User: The target is a DUF4160 domain-containing protein from unclassified Deltaproteobacteria, and the binder is a nanobody.

Target: MEIYDVSKSARYPEGVKYGLILTEPKTGKQVLMDNHHPKGPHIHINDQELSYEYIDEKKLIKDFKKLVLINMEVKI

Starting design: QVQLVETGGGLVQAGGSLRLSCATSGFNLGNATSGWYRQAPGKERELVASILSESNINYADSVKGRFTISRDNAKNTISLEMNSLKPDDTAVYYCNIFDFLSPNSDNWGQGTQVTVSS

The predicted pose of the binder on its target:
């Protein structure tokens, strides 16, 4: 789990770079939230990709925890 | 503005069936996780079923094989087919949409009561 400040730019207009991932070993299920290039802000649930709107770090972590709760057997 | 309205709750005998429906508006269901949650008196709200796509559906262990979630994006409807109902299924059932593009990502209906008598 990585969240850190960066200079605001066309690549990182939110002024933050983040990568949150959990892969459940016994099922192979994955939840990923990152804003790395070239894709920019997105969610990856198993093999399905979705768009994401970053607001702040507190909401990012809350949203990640909910996606894990929905999609995984493990609790975080 | 957004709306979620649950219908189809009621009283049913154990072993019976119900079909819950959630009418939605103001959401892009294609970029959201939709689900049904339930809360019995004195308990925390728990996930019953969720659907992101036909290949990404989750069920609580207690309802697997008995409940089926579905989504009709053209009709803006999320449904829960409940079969082989048990008294332990008694709860208020809530429709939920988790919208990844909204500042208010977590959206809830007001709930519909399901009561299963023995």
């Amino acid at each position: 789990m990585e969240i850190y400040d960066v200079s605001k730019s066309a690549r990182y207009p939110e002024g933050v770079k983040y990568g949150l991932i959990l892969t459940e070993p016994k099922t192979g299920k994955q939840v990923l939230m990152d804003n790395h290039h070239p894709k920019g802000p997105h969610i990856h649930i198993n093999d399905q990709e979705l768009s994401y709107e970053y607001i702040d770090e507190k909401k990012l972590i809350k949203d990640f925890k909910k996606l894990v709760l929905i999609n995984m057997e493990v609790k975080i | 503005q957004v709306q979620l309205v649950e219908t189809g709750g009621g009283l049913v005998q154990a072993g019976g069936s119900l079909r819950l429906s959630c009418a939605t508006s103001g959401f892009n269901l294609g970029n959201a996780t939709s689900g049904w949650y339930r809360q019995a008196p004195g308990k925390e709200r728990e996930l019953v079923a969720s659907i992101l796509s036909e290949s990404n559906i989750n069920y609580a262990d207690s309802v697997k094989g008995r409940f089926t979630i579905s989504r009709d994006n053209a009709k803006n409807t999320i449904s829960l087919e409940m079969n082989s109902l048990k008294p332990d299924d008694t709860a208020v059932y809530y429709c939920n949409i988790f919208d990844f593009l909204s500042p208010n990502s977590d959206n809830w209906g007001q709930g519909t009561q399901v009561t299963v008598s023995s």

How does this design sit on the target?

Model: The binder's CDR3 lies against a helix, with F98 resting on target D63, K66 and L67, and D106 forming a salt bridge to that same K66. Binder F100 contacts target I43, L50 and L67 and pairs its backbone with that of target E53. In CDR2, L52 covers the target strand residues I45, Q48 and L50, while binder T33 and L47 meet target I70.

Numbering is sequential along each chain, with no antibody scheme. Every structure and binding verdict here comes from computation rather than experiment.

User: Does binding rise after S55->L?

Model: No, it is predicted to stay flat. Binder S55, in CDR2, only grazes target Q48, and leucine finds no lasting contact, so its hydrophobic surface appears to go unused. The edit is dropped.

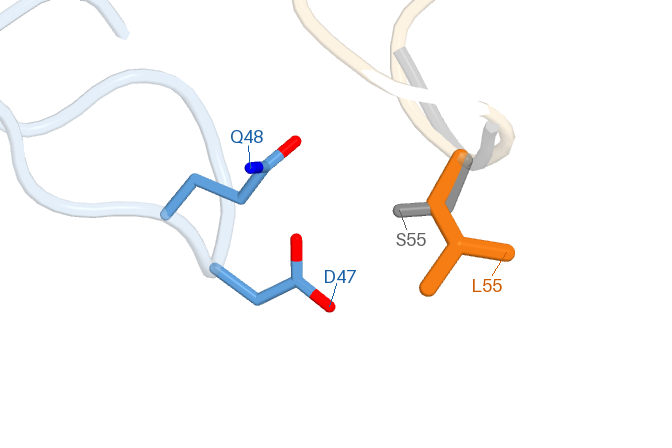
S55->L near target D47 and Q48, with the old side chain gray, the new one orange and target residues blue. Throughout, dashed lines are the polar contacts of just the one model drawn; the text counts only contacts that most of the models share.

User: Is L101->M affinity-enhancing, affinity-reducing or affinity-neutral?

Model: Affinity-neutral, by prediction. Binder L101 in CDR3 lies against target S51 and Y52. Methionine, similarly hydrophobic but more flexible, keeps both contacts and also reaches target E53, without evident benefit. Leucine stays.

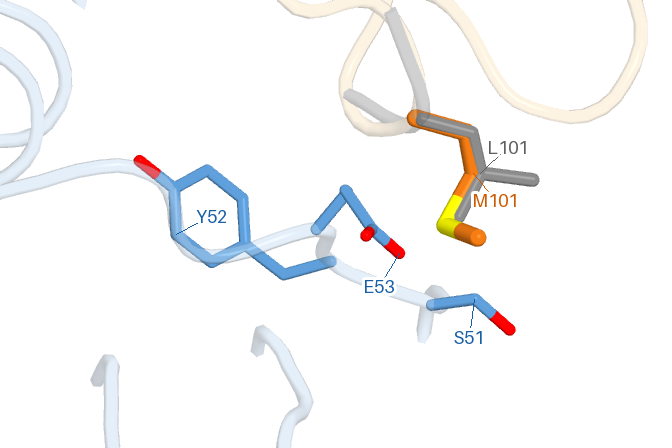
L101->M beside target S51, Y52 and E53.

User: Evaluate the effect of N56->D on affinity.

Model: There is no discernible effect on computed affinity. Binder N56 in CDR2 hydrogen-bonds to target N46 and Q48, whereas aspartate, whose side chain can only accept hydrogen bonds, holds just N46. Binder T33 also loses its contact with target I70. These losses seem to cost little, and the edit is not kept.

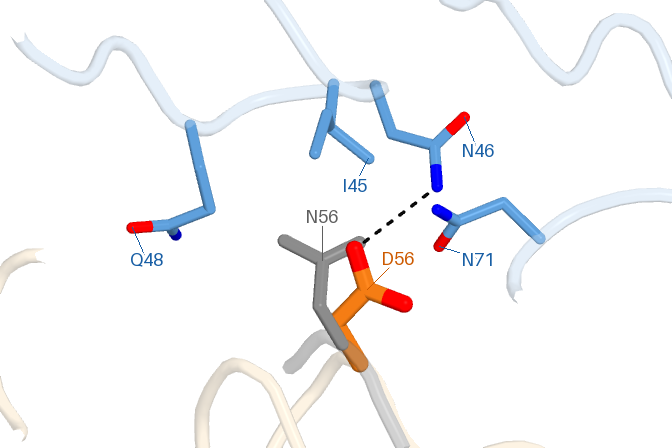
N56->D among target I45, N46, Q48 and N71.

User: Suppose someone swaps in P103->Q. Is that an upgrade?

Model: No, the prediction is more of a wash. Binder P103 in CDR3 rests on I55 in a target loop, while glutamine merely brushes target I55 and K59. Binder N56 also gives up its hydrogen bonds to target N46 and Q48, which suggests that they contribute little. Proline remains.

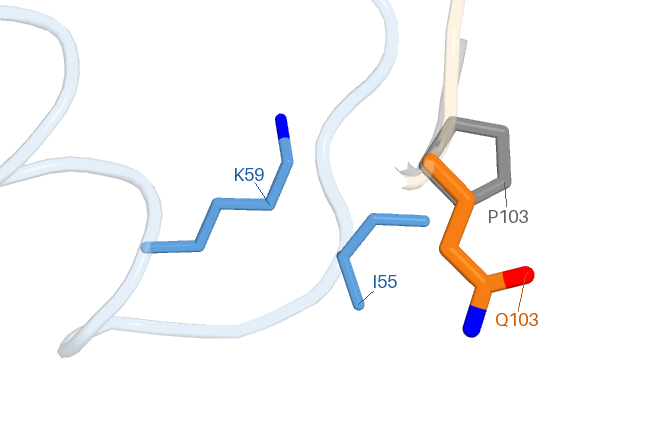
P103->Q near target I55 and K59.

User: Which direction does binding move with P103->E?

Model: Nowhere; modelled binding stays flat. Glutamate lies against target I55 as proline does, presumably using the hydrocarbon part of its side chain. With glutamine also tolerated, the proline ring looks dispensable here. The starting design is still the best design so far.

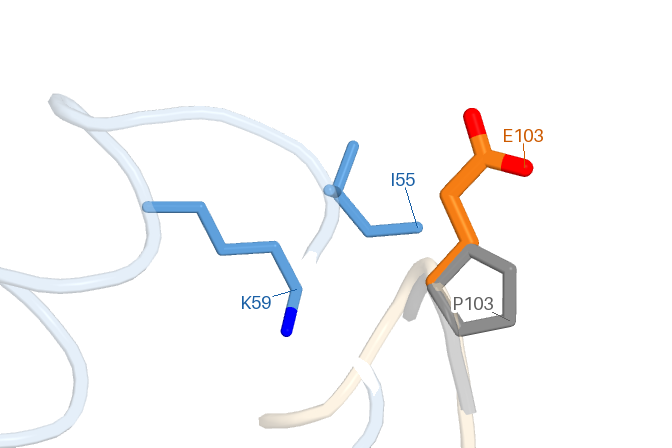
P103->E with target I55 and K59.

User: Determine whether binding rises after T33->I.

Model: Yes, predicted binding rises. Binder position 33, in CDR1, contacts I70 on the target helix both before and after. Isoleucine replaces threonine's hydroxyl with more hydrocarbon, which probably suits that nonpolar neighbour better. The gain comes even though binder N56 loses its hydrogen bond to target N46. I33 is carried forward in the best design so far.

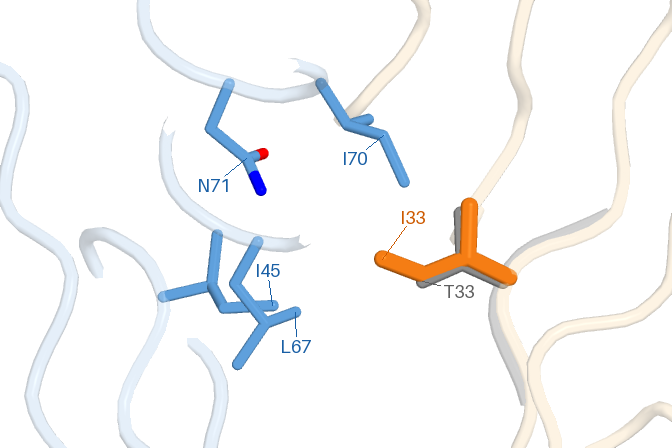
T33->I with target I45, L67, I70 and N71.

User: How would you categorise the effect of L101->W on affinity?

Model: As affinity-reducing in the prediction. Tryptophan keeps leucine's contact with target S51 but trades target Y52 for E53. Binder N31 loses both its contact with target L50 and its hydrogen bond to the target S51 backbone, and binder D106 no longer packs against target K66. The bulky ring may be unsettling its surroundings, which the slimmer methionine does not do. The edit is dropped.

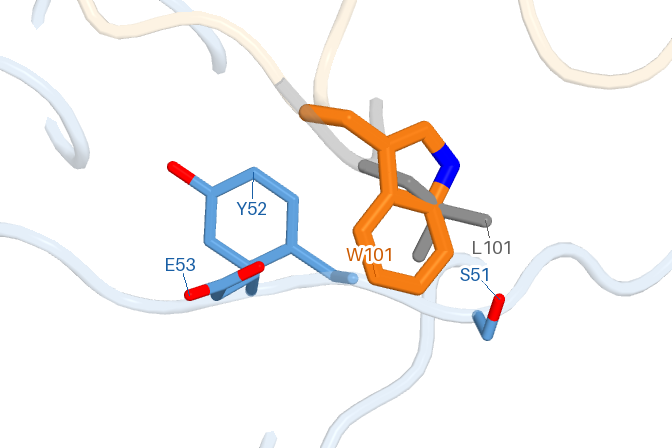
L101->W alongside target S51, Y52 and E53.

User: What effect does N104->Q have on affinity?

Model: No discernible effect is predicted. Neither amide makes a lasting target contact from this CDR3 position, so the extra length has nothing obvious to act on. Binder N56 regains its hydrogen bond to target N46, again with little apparent consequence. The binder keeps N104.

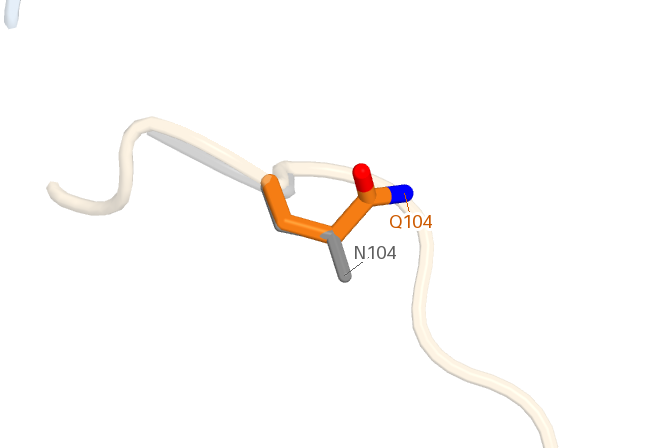
N104->Q, with no target residue close enough to draw.

User: Would swapping in S50->T be an upgrade for binding?

Model: No, it is computed to be a wash. Binder S50 in CDR2 only skims target I70. Threonine, with its added methyl group, settles against that residue, and binder F98 reaches it too. The extra contacts bring no clear gain, so serine stays.

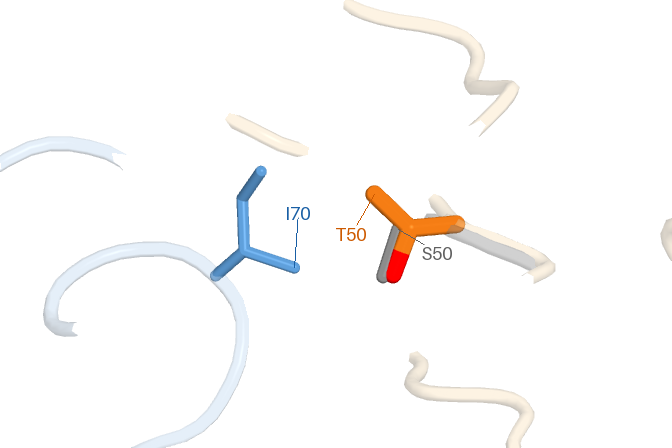
S50->T next to target I70.

User: Which way does binding move with N56->W?

Model: Upward, and by a large predicted margin. In the best design so far, binder N56 has only glancing contact with target I45, N46, Q48 and N71. Tryptophan packs against target I45 and Q48 on the strands and I70 and N71 on the helix. Its broad ring plausibly fills the space between them, which asparagine and aspartate are too small to span.

Binder S55 also gains a hydrogen bond to target Q48 and binder F98 reaches target I70, while binder L52 leaves target I45. This step adds W56 to I33 in the best design so far.

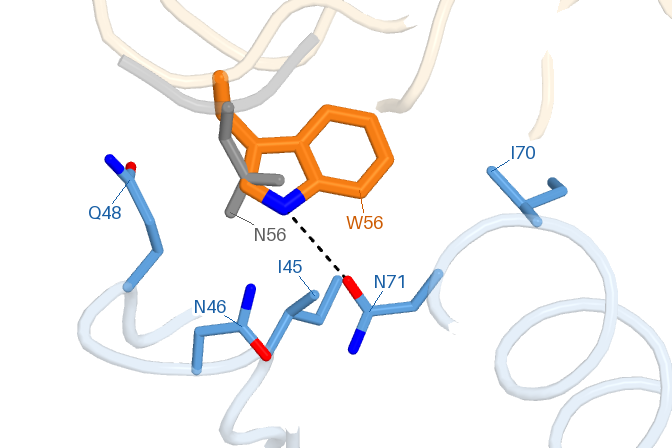
N56->W among target I45, N46, Q48, I70 and N71.

User: Does binding rise after N58->K?

Model: No, it is expected to stay flat. Binder N58 in CDR2 now just grazes target I70. Lysine lies along target I70 and N71 and hydrogen-bonds to the N71 backbone, but it also brings a positive charge close to target K29. Repulsion may cancel what the new contacts offer. The edit is not kept.

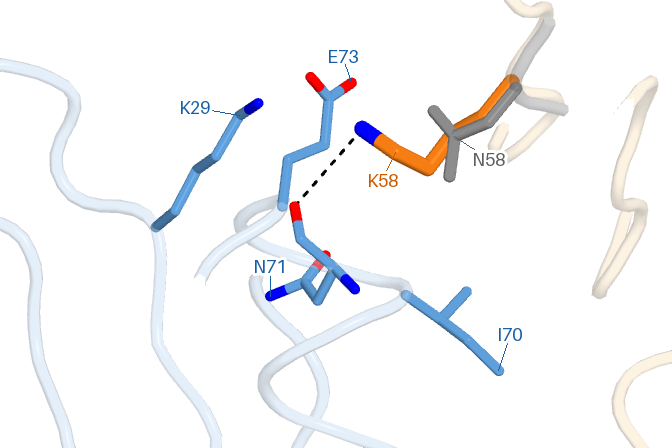
N58->K with target K29, I70, N71 and E73.

User: Categorise S105->G: does it enhance affinity, reduce it or leave it alone?

Model: It reduces predicted affinity sharply. Binder S105 in CDR3 hydrogen-bonds to D63 on the target helix, while glycine has no hydroxyl and only brushes target K59. Binder S53 and N96 lose their hydrogen bonds to target Q48 and K66 respectively, and binder F98 comes off target L67.

New hydrogen bonds from binder N58 to the target I70 backbone and from the binder S102 backbone to target K59 do not compensate. Serine may anchor the loop, and glycine's flexibility could loosen it further. S105 stays.

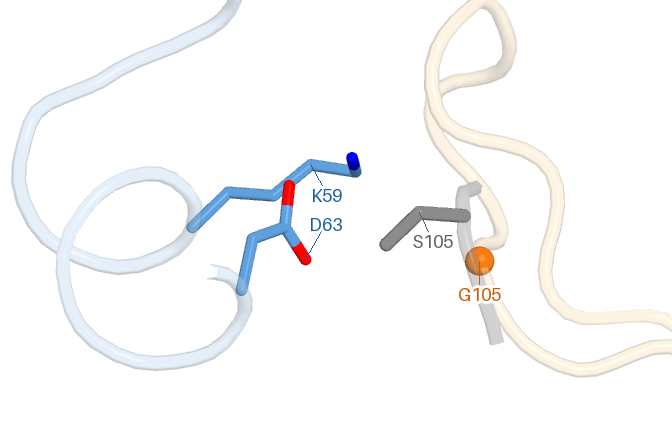
S105->G near target K59 and D63.

User: Evaluate what S55->E does to affinity.

Model: Modelled affinity decreases. With W56 in place, binder S55 hydrogen-bonds to target Q48, and the longer, charged glutamate hardly meets that residue. Losing the bond is a likely cause, despite a salt bridge appearing between binder E44 and target K75. The neutral S55->L step belongs to the starting design, which has no such bond to lose. Serine is retained.

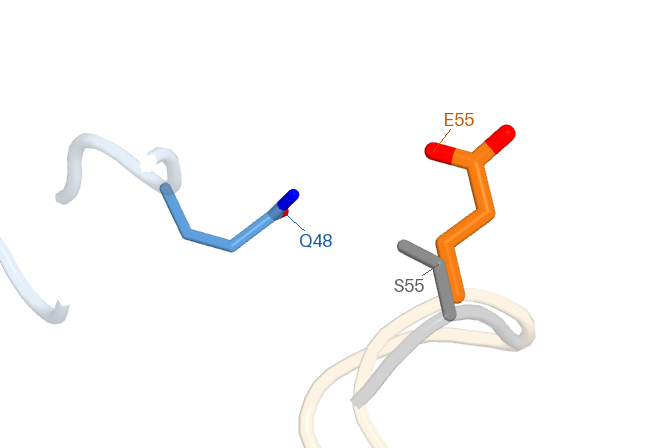
S55->E beside target Q48.

User: Suppose F100->G goes in. Is that an upgrade?

Model: Yes, a predicted upgrade. The binder loses the ring's contacts with target I43, L50, Y52 and L67, but glycine keeps the backbone pairing with target E53 and adds a hydrogen bond from its own backbone to target K59. Binder I33 now reaches target L50, binder L52 returns to target I45, and binder framework residue Y37 hydrogen-bonds to target K66, although binder F98 leaves target I70.

Removing the ring may let the binder seat itself better overall. G100 joins I33 and W56 in the best design so far.

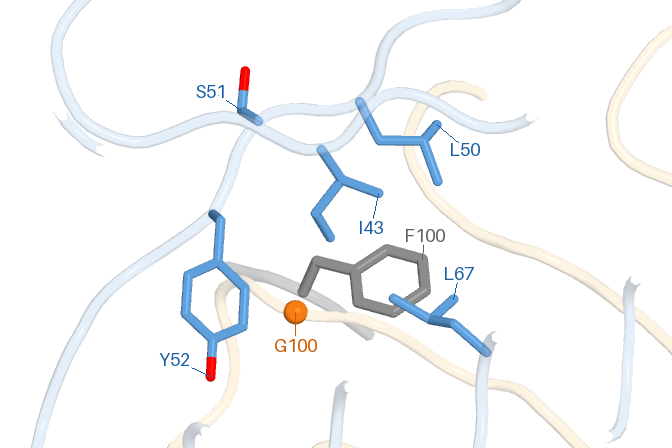
F100->G with target I43, L50, S51, Y52 and L67.

User: In which direction does L101->R move binding?

Model: Neither; it stays level in the prediction. Arginine rests on target S51 and Y52 just as leucine does, probably through its hydrocarbon stem. This position seems to accept flexible chains, even a charged one, more readily than tryptophan's rigid bulk. Leucine stays.

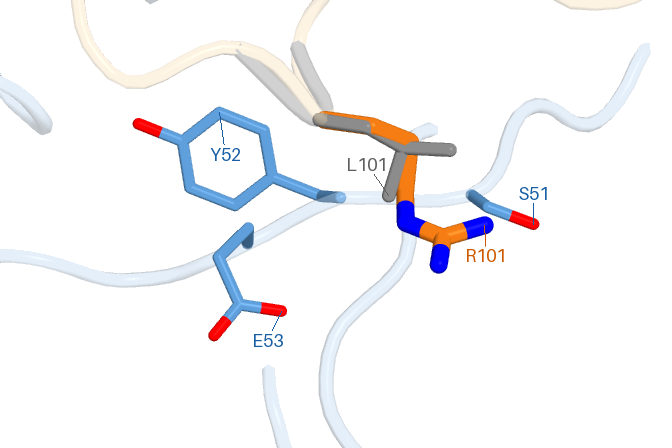
L101->R near target S51, Y52 and E53.

User: Determine whether binding rises with N31->H.

Model: No, computed binding stays flat. Binder N31 in CDR1 contacts target L50 and S51 and hydrogen-bonds to the S51 backbone. Histidine keeps only a faint touch on target L50, and binder L52 slips off target I45. The contacts do not explain why this costs so little. The edit is dropped.

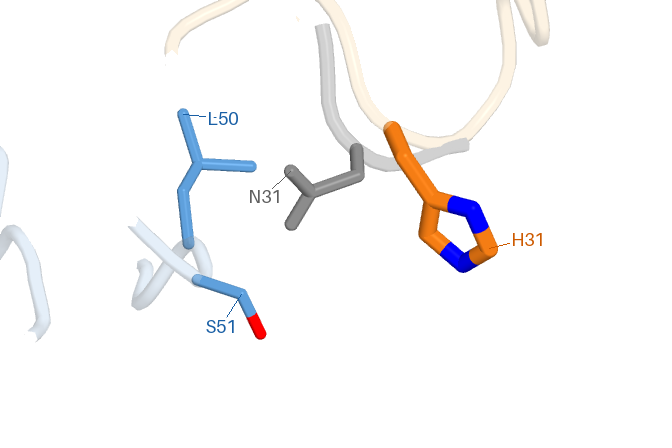
N31->H beside target L50 and S51.

User: Is S50->G enhancing, reducing or neutral for affinity?

Model: Neutral, as modelled. Serine's slight contact with target I70 disappears, while binder W56 gains a hydrogen bond to target N71. Glycine, serine and threonine all fare similarly, so the choice among these small residues seems unimportant here. The binder keeps S50.

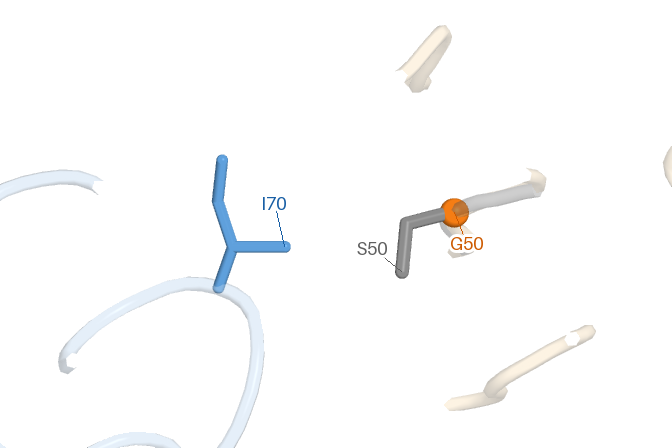
S50->G near target I70.

User: How does G30->N affect the binder's affinity?

Model: It has no discernible effect on predicted affinity. Glycine and asparagine alike only skim target L50 from this CDR1 position, and the added amide finds no hydrogen-bond partner on the target. The best design so far is unchanged.

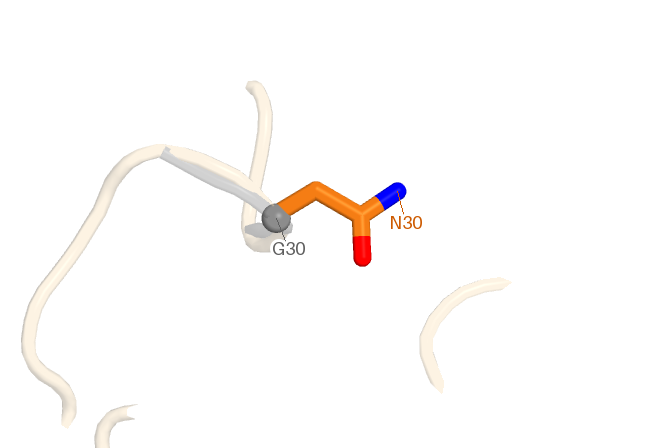
G30->N, with no target residue near enough to be drawn.

User: If someone swaps in S105->W, is that an upgrade?

Model: No, a predicted downgrade. Binder S105 now hydrogen-bonds to both target K59 and D63. Tryptophan still bonds to target D63 and adds packing against target K62 and K66, but target K59 loses its bonds to this position and to the binder G100 backbone. Since glycine also fares worse, a small polar side chain seems to fit best against this part of the helix. Serine stays.

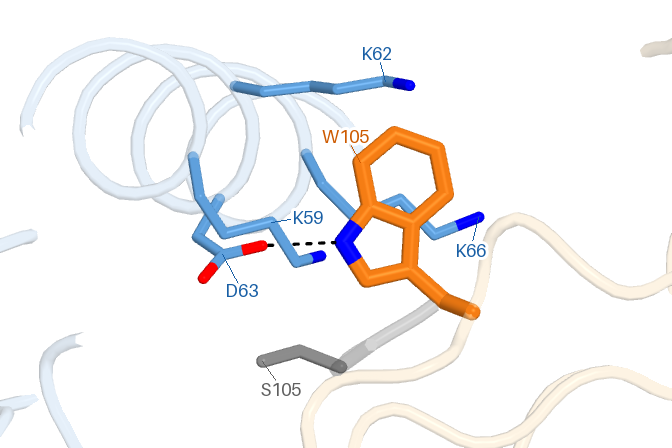
S105->W with target K59, K62, D63 and K66, the old binder overlaid on the new pose.

User: Which design comes out best overall?

Model: The one carrying T33->I, N56->W and F100->G. It is predicted to bind far better than the starting design, and its interface is modelled with confidence.

Final design: QVQLVETGGGLVQAGGSLRLSCATSGFNLGNAISGWYRQAPGKERELVASILSESWINYADSVKGRFTISRDNAKNTISLEMNSLKPDDTAVYYCNIFDGLSPNSDNWGQGTQVTVSS

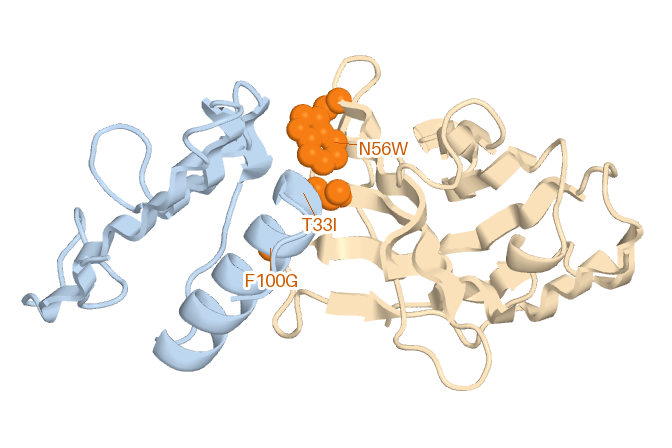
The whole final complex, with the target pale blue, the binder pale orange and the side chains that differ from the start as orange spheres.

User: What does this target want from a binder?

Model: The predictions favor nonpolar cover over target I45, L50 and I70. On the binder, that means a broad aromatic at 56, the source of the largest gain, and isoleucine at 33, supported by L47 and L52. Beside this patch, binder S53 and S55 supply short hydrogen-bonding side chains for target Q48.

Along the charged stretch of the helix, they favor serine at binder 105 to meet target K59 and D63, and glycine at binder 100, whose backbone bonds to target E53 and K59. Binder F98 lies on the helix while binder Y37, N96 and D106 engage target K66, though no step tests those residues directly.

The predictions argue against glycine or tryptophan at binder 105, tryptophan at 101, and glutamate at 55 once serine there bonds to target Q48. The edits tried at binder 30, 31, 50, 58, 103 and 104 change little, even where they add contacts. Bulk is favored at binder 56, where it can span the target's strands and helix, and small residues at 100 and 105, where CDR3 appears to need a close fit.